# Substitutions in a minibinder against a Tenacibaculum lipoprotein

The target is a probable lipoprotein from Tenacibaculum.

Target sequence: MKKLILLLTFIGILISCEEENQSEIVDIHVNHYKNTAVGLSPQFTLLIQEGAILNTDTWHNFYSSIEGFTYEPGYIYALSVKKETIQNPLQDTNSFKYSLQKILSKEKVSEDVSFDLTLKLEGDNFVNTSSSDFLILDAITIDCENLCQELENKLQTENNVFGTFKHIDENNLQLISLN

Starting binder sequence: QPPLTNEDFAEIRKLIKEFLKEYLKNNGPVDSDEEFSELFRPFIKMIEEKGFVLDEHERNEVRFAARYKLRKLQQ

Predicted starting complex, target first:
């Protein structure tokens, strides 16, 4: 009788201790540009689609990373990724770890494609204006052409600044308009 | 679950601002990640009761929007 009760207690403990992180393989799309956003601080994010928004015009900021994935701007990716649930009892929800399994496709976008970025949000500036160049998050040079004076003025005087861009290369964006 | 619209997020941002203003009025500054997590839980429950159903990406967007607004309100 006592040995059977101890065995049932031990089995119950083992069952409780076998809670593991769940994982699944999912498809995600990654957009051809990184967004400017405020996570814990101003940062670039990937833009992704997962689940119901796949193949729509809706993209989500992705504040994490995809282990093993080397991002190249100017391409839309379809990826197969391993998504692992990481339980965090100090938060209101679980977090996830994403790992690249396979690049399903990598398609270069047209040179005519434009996209919008936040350059300043509620007084927080994404652009360094103290140098001879305009740098987004100290990384991407803005080629402002005939808009350089307007850009400088808006960054100094407005709380919110948005720009429309085209790709030039990995380190340079062409400013088309300010909004 | 259909994705939230831009109008849905604009409403949620408005609710964030009102919720945080009331919280700060009643409880004073929020200085820790633990306290933020504790206030964020009832906020999420409240917007879910209003019919906003969030996936993990939408929840993260709302969480960071709330953290950012909190920082701006406490300046």
């Amino acid at each position: 009788m006592k040995k059977l009760i101890l065995l049932l207690t031990f089995i119950g403990i083992l069952i409780s201790c076998e809670e593991e992180n769940q994982s699944e393989i999912v498809d995600i799309h990654v957009n051809h540009y990184k967004n400017t956003a405020v996570g814990l601080s101003p940062q670039f994010t990937l833009l992704i689609q997962e689940g119901a928004i796949l193949n729509t015009d809706t993209w989500h900021n992705f504040y994490s990373s995809i282990e093993g994935f080397t991002y190249e701007p100017g391409y839309i990716y379809a990826l197969s990724v391993k998504k692992e649930t990481i339980q965090n009892p100090l938060q209101d929800t679980n977090s996830f770890k994403y790992s690249l399994q396979k690049i399903l496709s990598k398609e270069k976008v047209s040179e005519d494609v434009s996209f919008d970025l936040t350059l300043k949000l509620e007084g927080d500036n994404f652009v360094n204006t103290s140098s001879s160049d305009f740098l987004i998050l100290d990384a991407i040079t803005i080629d402002c052409e005939n808009l350089c004076q307007e850009l400088e003025n808006k960054l100094q005087t407005e709380n919110n600044v948005f720009g429309t861009f085209k790709h030039i290369d990995e380190n340079n964006l062409q400013l088309i308009s300010l909004n | 679950q259909p994705p939230l619209t831009n109008e849905d997020f604009a409403e949620i941002r408005k609710l964030i601002k009102e919720f945080l203003k009331e919280y700060l009025k009643n409880n004073g500054p929020v200085d820790s990640d633990e306290e933020f997590s504790e206030l964020f839980r009832p906020f999420i429950k409240m917007i879910e009761e209003k019919g906003f159903v969030l996936d993990e990406h939408e929840r993260n967007e709302v969480r960071f929007a709330a953290r950012y607004k909190l920082r701006k309100l406490q300046q």

All structures and binding effects here are computed predictions that only experiments could confirm.

## Helix 2 and the target's D92 loop

What happens when binder R41, which rests against target D92, is reversed in charge by R41E? The variant ranks far lower than the reference, meaning the best design so far, here the starting one. No reliable model of the complex emerges. A likely reason is that arginine complements the negative D92, whereas glutamate repels it.

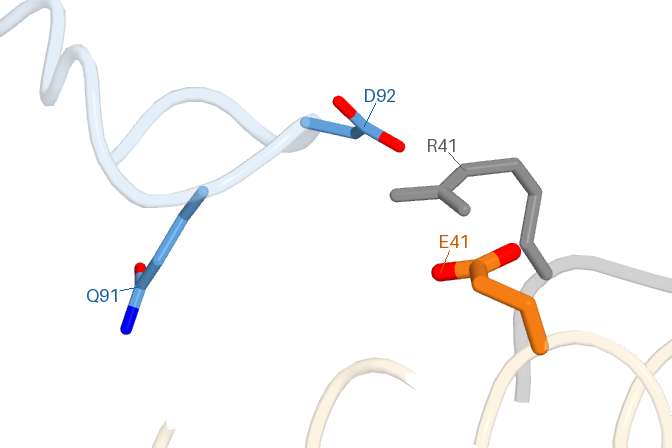
R41E beside target Q91 and D92, with the old side chain in gray, the new one in orange and target residues in blue. Each close-up shows one of several predicted models, with close polar atoms joined by dashes; the discussion ignores those that don't recur across predictions.

Binder F40 also lies against target D92, so what does F40L do? It is disfavored by the calculation, and F40 stays. Leucine makes no lasting contact with the target. Elsewhere, binder R63 loses its salt bridge to target D92, and binder Y68 no longer leans on target E122. The larger ring may help seat the binder so that these other contacts can form.

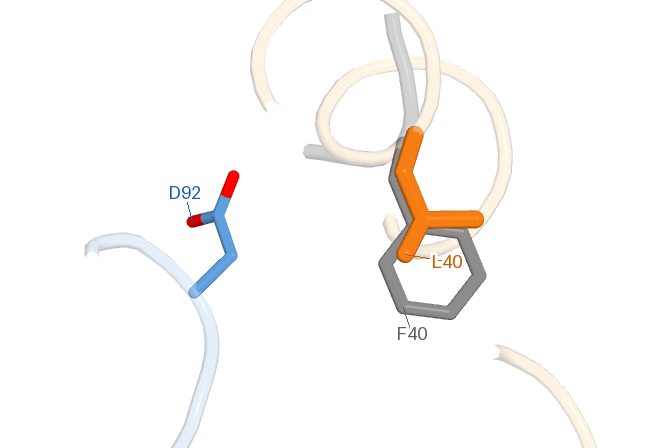
F40L beside target D92.

## Helix 3 and the ends of the binder

How do E58L and K72A fare together? Binder E58 sits against target H60, while binder K72 touches target E122, hydrogen-bonds to its backbone and forms a salt bridge with target D124. The pair ranks far lower and is dropped, with no dependable placement on the target. Alanine cannot make lysine's polar contacts with this acidic loop, which is a plausible cost, but the trial does not separate the two substitutions.

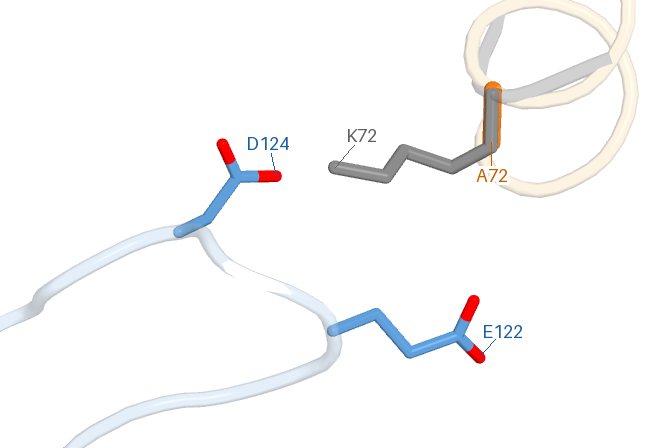
K72A near target E122 and D124, with the variant laid onto the earlier design's pose.

What does Q1I do at the binder's N terminus, where glutamine only grazes target A52? The ranking is about the same, so the reference stands. Isoleucine grazes A52 just as lightly. A loop residue at the tip of the chain probably buries too little surface for a hydrophobic side chain to matter.

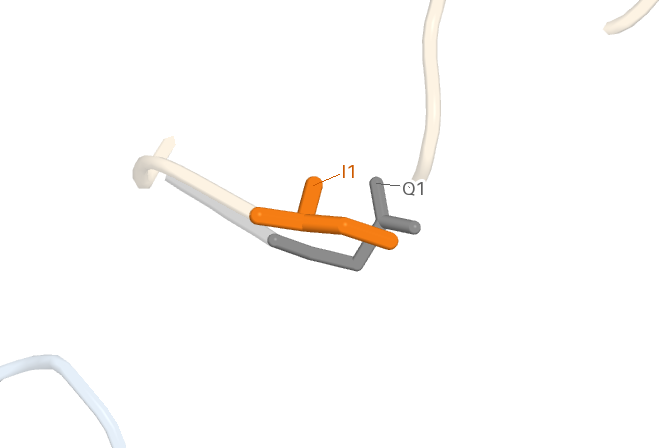
Q1I, with no target residue close enough to be drawn.

What comes of Y68H? Binder Y68 nestles against target V38, L121 and E122, and hydrogen-bonds to the target's L121 backbone and to D124. The substitution is favored by the calculation and enters the reference. Histidine keeps the same packing partners and the bond to D124, though not the backbone bond. A smaller polar ring may fit more comfortably beside this acidic loop, but the contacts alone do not explain the gain.

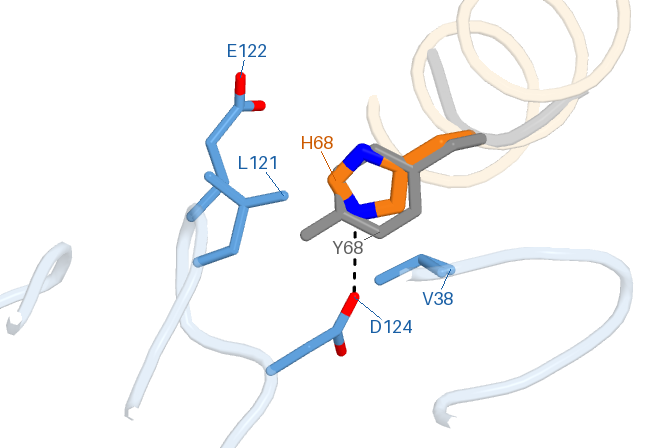
Y68H among target V38, L121, E122 and D124.

Next door, binder K69 forms a salt bridge with target E122, so how does K69I compare? It ranks about level with the reference and is not kept. The bridge disappears, and isoleucine finds no consistent partner. Salt bridges open to water often contribute little, because water already accommodates both charges, and that may be the case here.

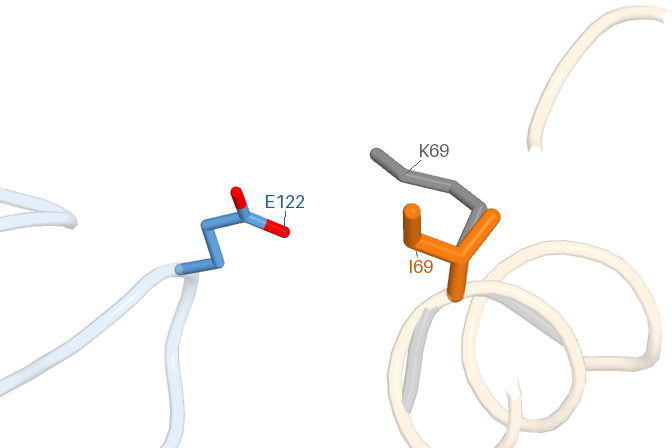
K69I beside target E122.

## Around target Y63, L40 and D92

What if E61D and F64H are made at once? Binder E61 hydrogen-bonds to target N61 and Y63 and lies against the latter, while binder F64 covers target G39, L40 and Y63. The combination is strongly disfavored by the calculation and is set aside. Its position on the target is too uncertain to read contacts from. Both substitutions alter partners of target Y63, and this trial alone cannot tell which matters more.

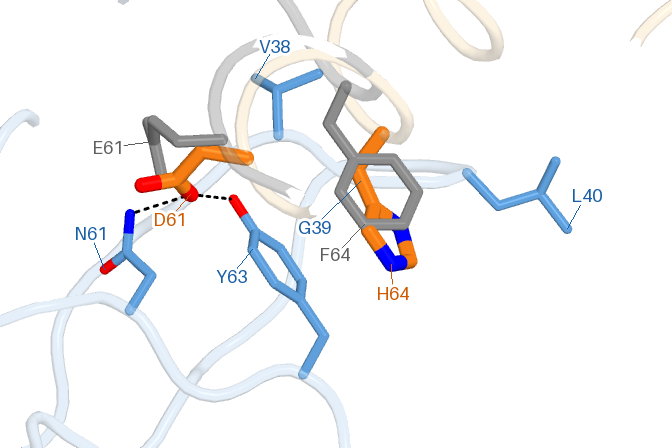
F64H and E61D with target V38, G39, L40, N61 and Y63.

How does R41E behave now that the binder carries H68? In this reference, binder R41 still rests against target D92. The variant ranks far lower, again without a trustworthy complex, and R41 is retained. The change at binder position 68 apparently does not offset the likely repulsion between glutamate and the target's aspartate.

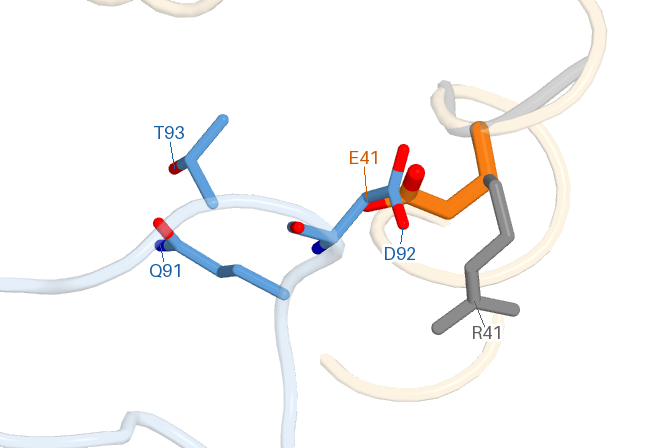
R41E near target Q91, D92 and T93, with the variant laid onto the earlier design's pose.

And what if Q1N accompanies R41E? Binder Q1 only brushes target A52, and binder R41 contacts target D92. The calculation strongly disfavors the pair and finds no convincing bound arrangement, so neither is kept. Since R41E does as much harm alone, it is enough to account for the result, and little can be learned about asparagine at position 1.

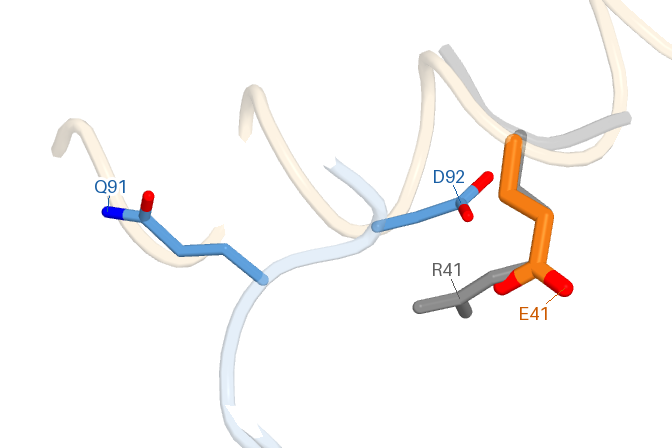
R41E beside target Q91 and D92.

What does F64H do by itself, replacing the binder ring that covers target G39, L40 and Y63? It ranks far lower, and F64 stays. Histidine still reaches G39 and Y63 but loses L40. This patch probably needs a larger, nonpolar ring: histidine costs more to remove from water, and it shows no compensating hydrogen bond here, unlike binder H68.

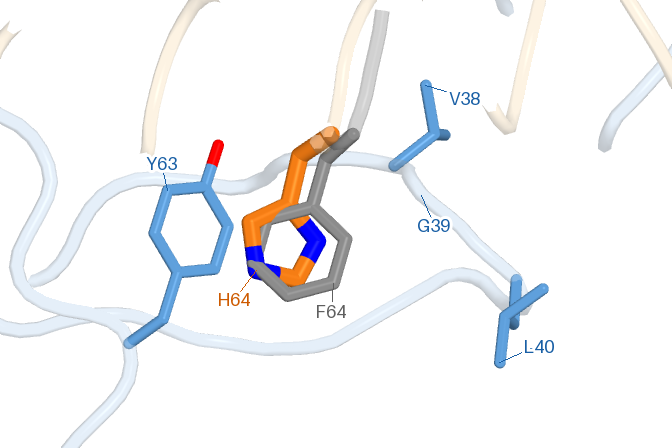
F64H with target V38, G39, L40 and Y63.

Binder R67 also lies against target L40, so what is the effect of R67L? The substitution is heavily disfavored by the calculation and is not adopted. Leucine still touches L40, so the contacts do not explain the drop. Arginine's long reach or its positive charge may be useful against this acidic target, even where its nearest partner is hydrophobic.

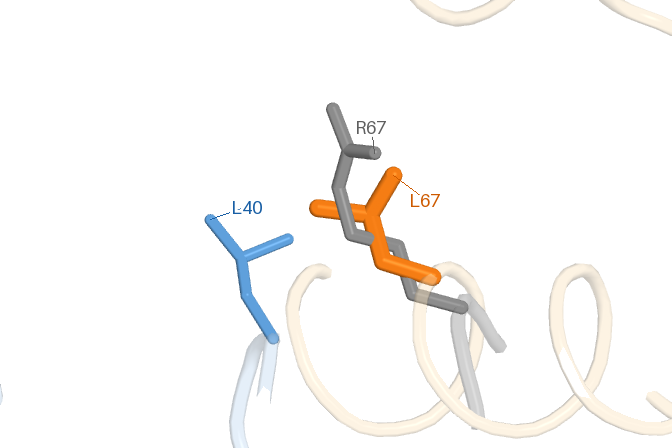
R67L beside target L40.

## The start of helix 3 and the surface of helix 1

How does the binder respond to E56R with R63T? Binder E56 forms a salt bridge with target K83, touches target F96 and hydrogen-bonds to target Y98, while sitting near the like-charged target E50. In this reference, binder R63 hydrogen-bonds to target Q91 and T93 and leans on Q91.

The variant ranks far lower, cannot be placed reliably and is discarded. Arginine at position 56 might crowd the site or repel target K83, and threonine may be too short to reach the target's Q91 loop. Either or both could be responsible.

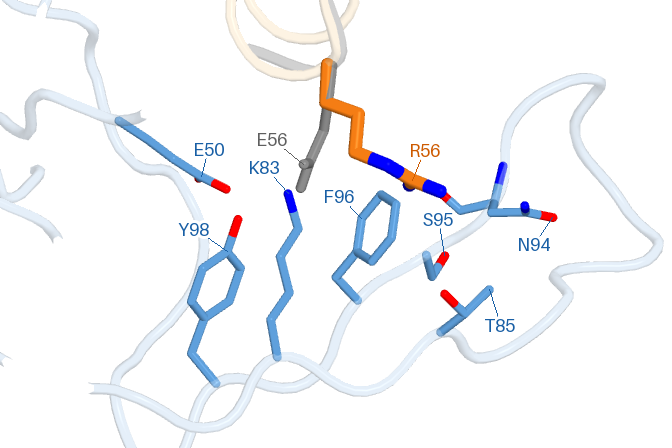
E56R near target E50, K83, F96 and Y98, with the variant laid onto the earlier design's pose.

What about E61D alone, which shortens the binder side chain that hydrogen-bonds to target N61 and Y63? The ranking hardly moves, and the reference keeps E61. Aspartate bonds to the same partners, and binder N60 now settles against target Y63. Either acidic side chain seems to serve, which points to F64H as the main cause when these two substitutions are combined.

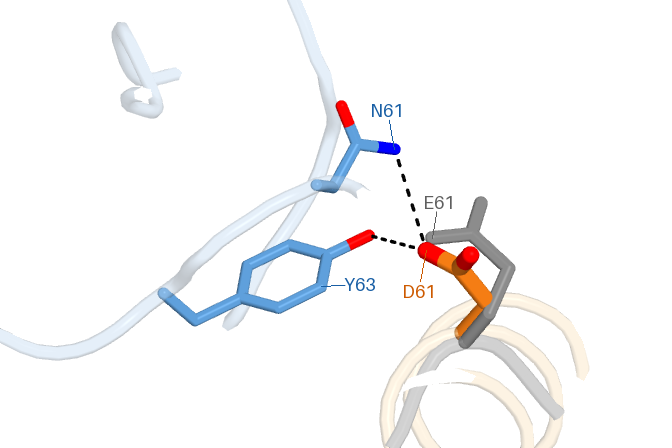
E61D beside target N61 and Y63.

Does anything change with K21E, on binder helix 1, where lysine has no regular contact with the target? The variant ranks about the same and is not carried forward. Glutamate makes no such contact either. Set beside R41E, this suggests that the cost of a charge reversal depends on where it sits more than on the binder's net charge.

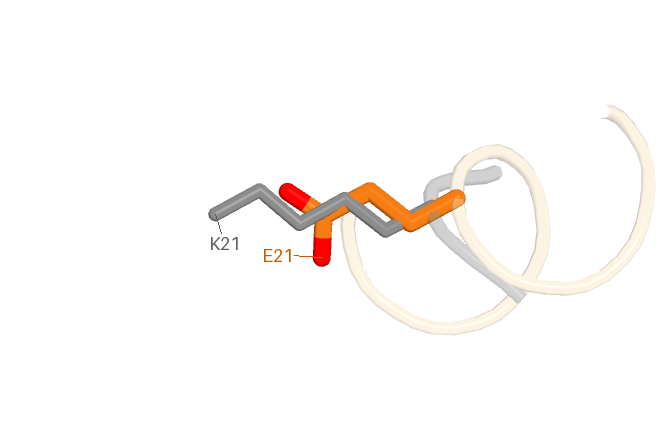
K21E, with no target residue close enough to be drawn.

What follows from H57T, given that binder H57 fits against target I48, H60 and F62 and hydrogen-bonds to target E50? It is strongly disfavored by the calculation, leaving the reference as it is. No well-defined complex is predicted. Threonine can form hydrogen bonds, but its short, branched side chain probably cannot both fill this space and reach E50 as the ring does.

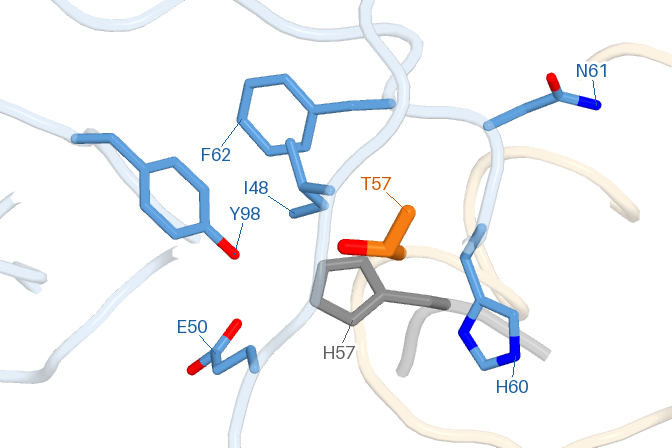
H57T with target I48, E50, H60 and F62.

Where do E56Q and N60D together leave the design? Binder E56 pairs with target K83, contacts target F96 and Y98, and lies near the negative target E50, while binder N60 only skims target Y63. The variant ranks higher, and both substitutions join the reference.

Binder Q56 hydrogen-bonds to target K83 and Y98 and still rests on F96. Binder D60 remains at the fringe of target Y63, and binder R59 gains a salt bridge to target D92 that the previous reference lacks. Glutamine plausibly relieves repulsion from target E50 without setting a positive charge beside target K83, as arginine would. Neither substitution is tried alone, however, so the credit cannot be assigned.

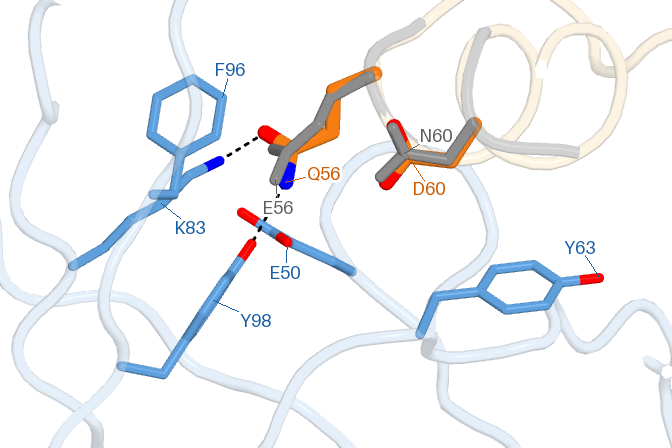
E56Q and N60D with target E50, Y63, K83, F96 and Y98.

## The phenylalanines facing target D92 and L40

What does F40Q do, putting a polar amide where the binder's ring meets target D92? It ranks far lower, so F40 remains. The binder is modelled in a different pose, with glutamine only brushing target Q91. Together with F40L, this suggests that the bulky aromatic ring helps set the binder's position in a way that neither replacement matches.

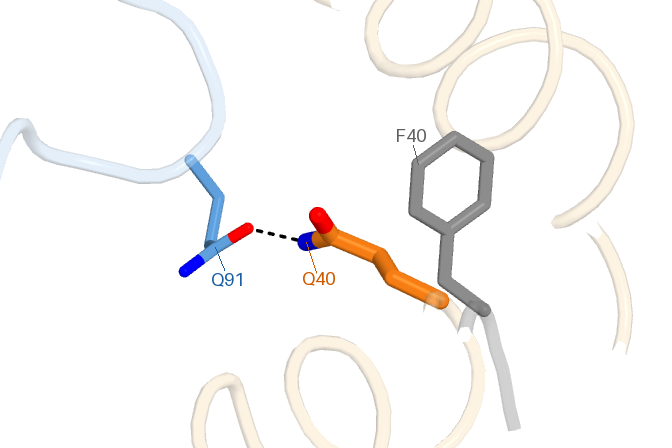
F40Q near target Q91, with the earlier binder laid onto the variant's pose.

How does F64H fare in a binder that carries Q56 and D60? Binder F64 still covers target G39, L40 and Y63 in this reference. The calculation strongly disfavors the substitution, and it is left out. Histidine again keeps G39 and Y63 while losing L40, which supports the inference that this patch prefers a nonpolar ring.

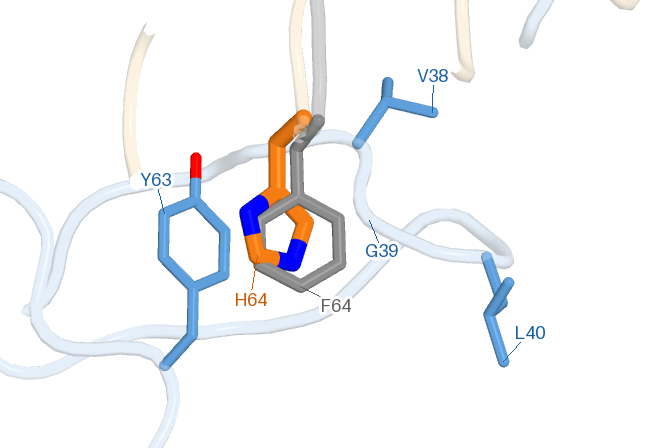
F64H with target V38, G39, L40 and Y63.

## The whole interface

The best design overall carries E56Q, N60D and Y68H. It ranks far higher than the starting design, and its interface is predicted with confidence.

Final binder sequence: QPPLTNEDFAEIRKLIKEFLKEYLKNNGPVDSDEEFSELFRPFIKMIEEKGFVLDQHERDEVRFAARHKLRKLQQ

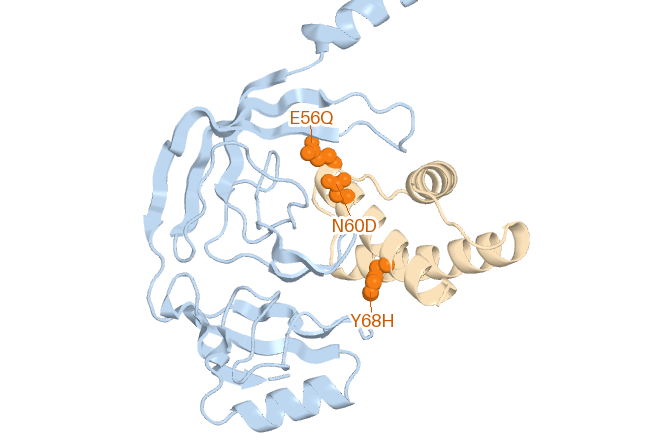
The whole final complex, with the target in pale blue, the binder in pale orange and the side chains that differ from the start as orange spheres.

What does this target want from a binder? The predictions favor an interface carried by helix 3 and supported by helix 2, with rings matched to their surroundings. Binder F64 offers a nonpolar face to target G39, L40 and Y63, and binder F40 supplies bulk against target D92. Histidine suits the sites that combine packing with an acidic partner: binder H57 by target E50, and binder H68 by target D124.

They also favor arginine at binder position 41, beside target D92, and at position 67, against target L40. Neutral glutamine at binder position 56, near both target E50 and K83, is favored together with binder D60. Binder E58, R63 and K72 are prudent to keep, although the evidence comes only from paired substitutions. Binder position 61 accepts either acidic residue, and positions 1, 21 and 69 tolerate the single substitutions tried.

For predicted binding, the things to avoid are a negative charge at binder position 41, smaller or more polar replacements for the two phenylalanines, a short side chain in place of H57, and leucine in place of R67.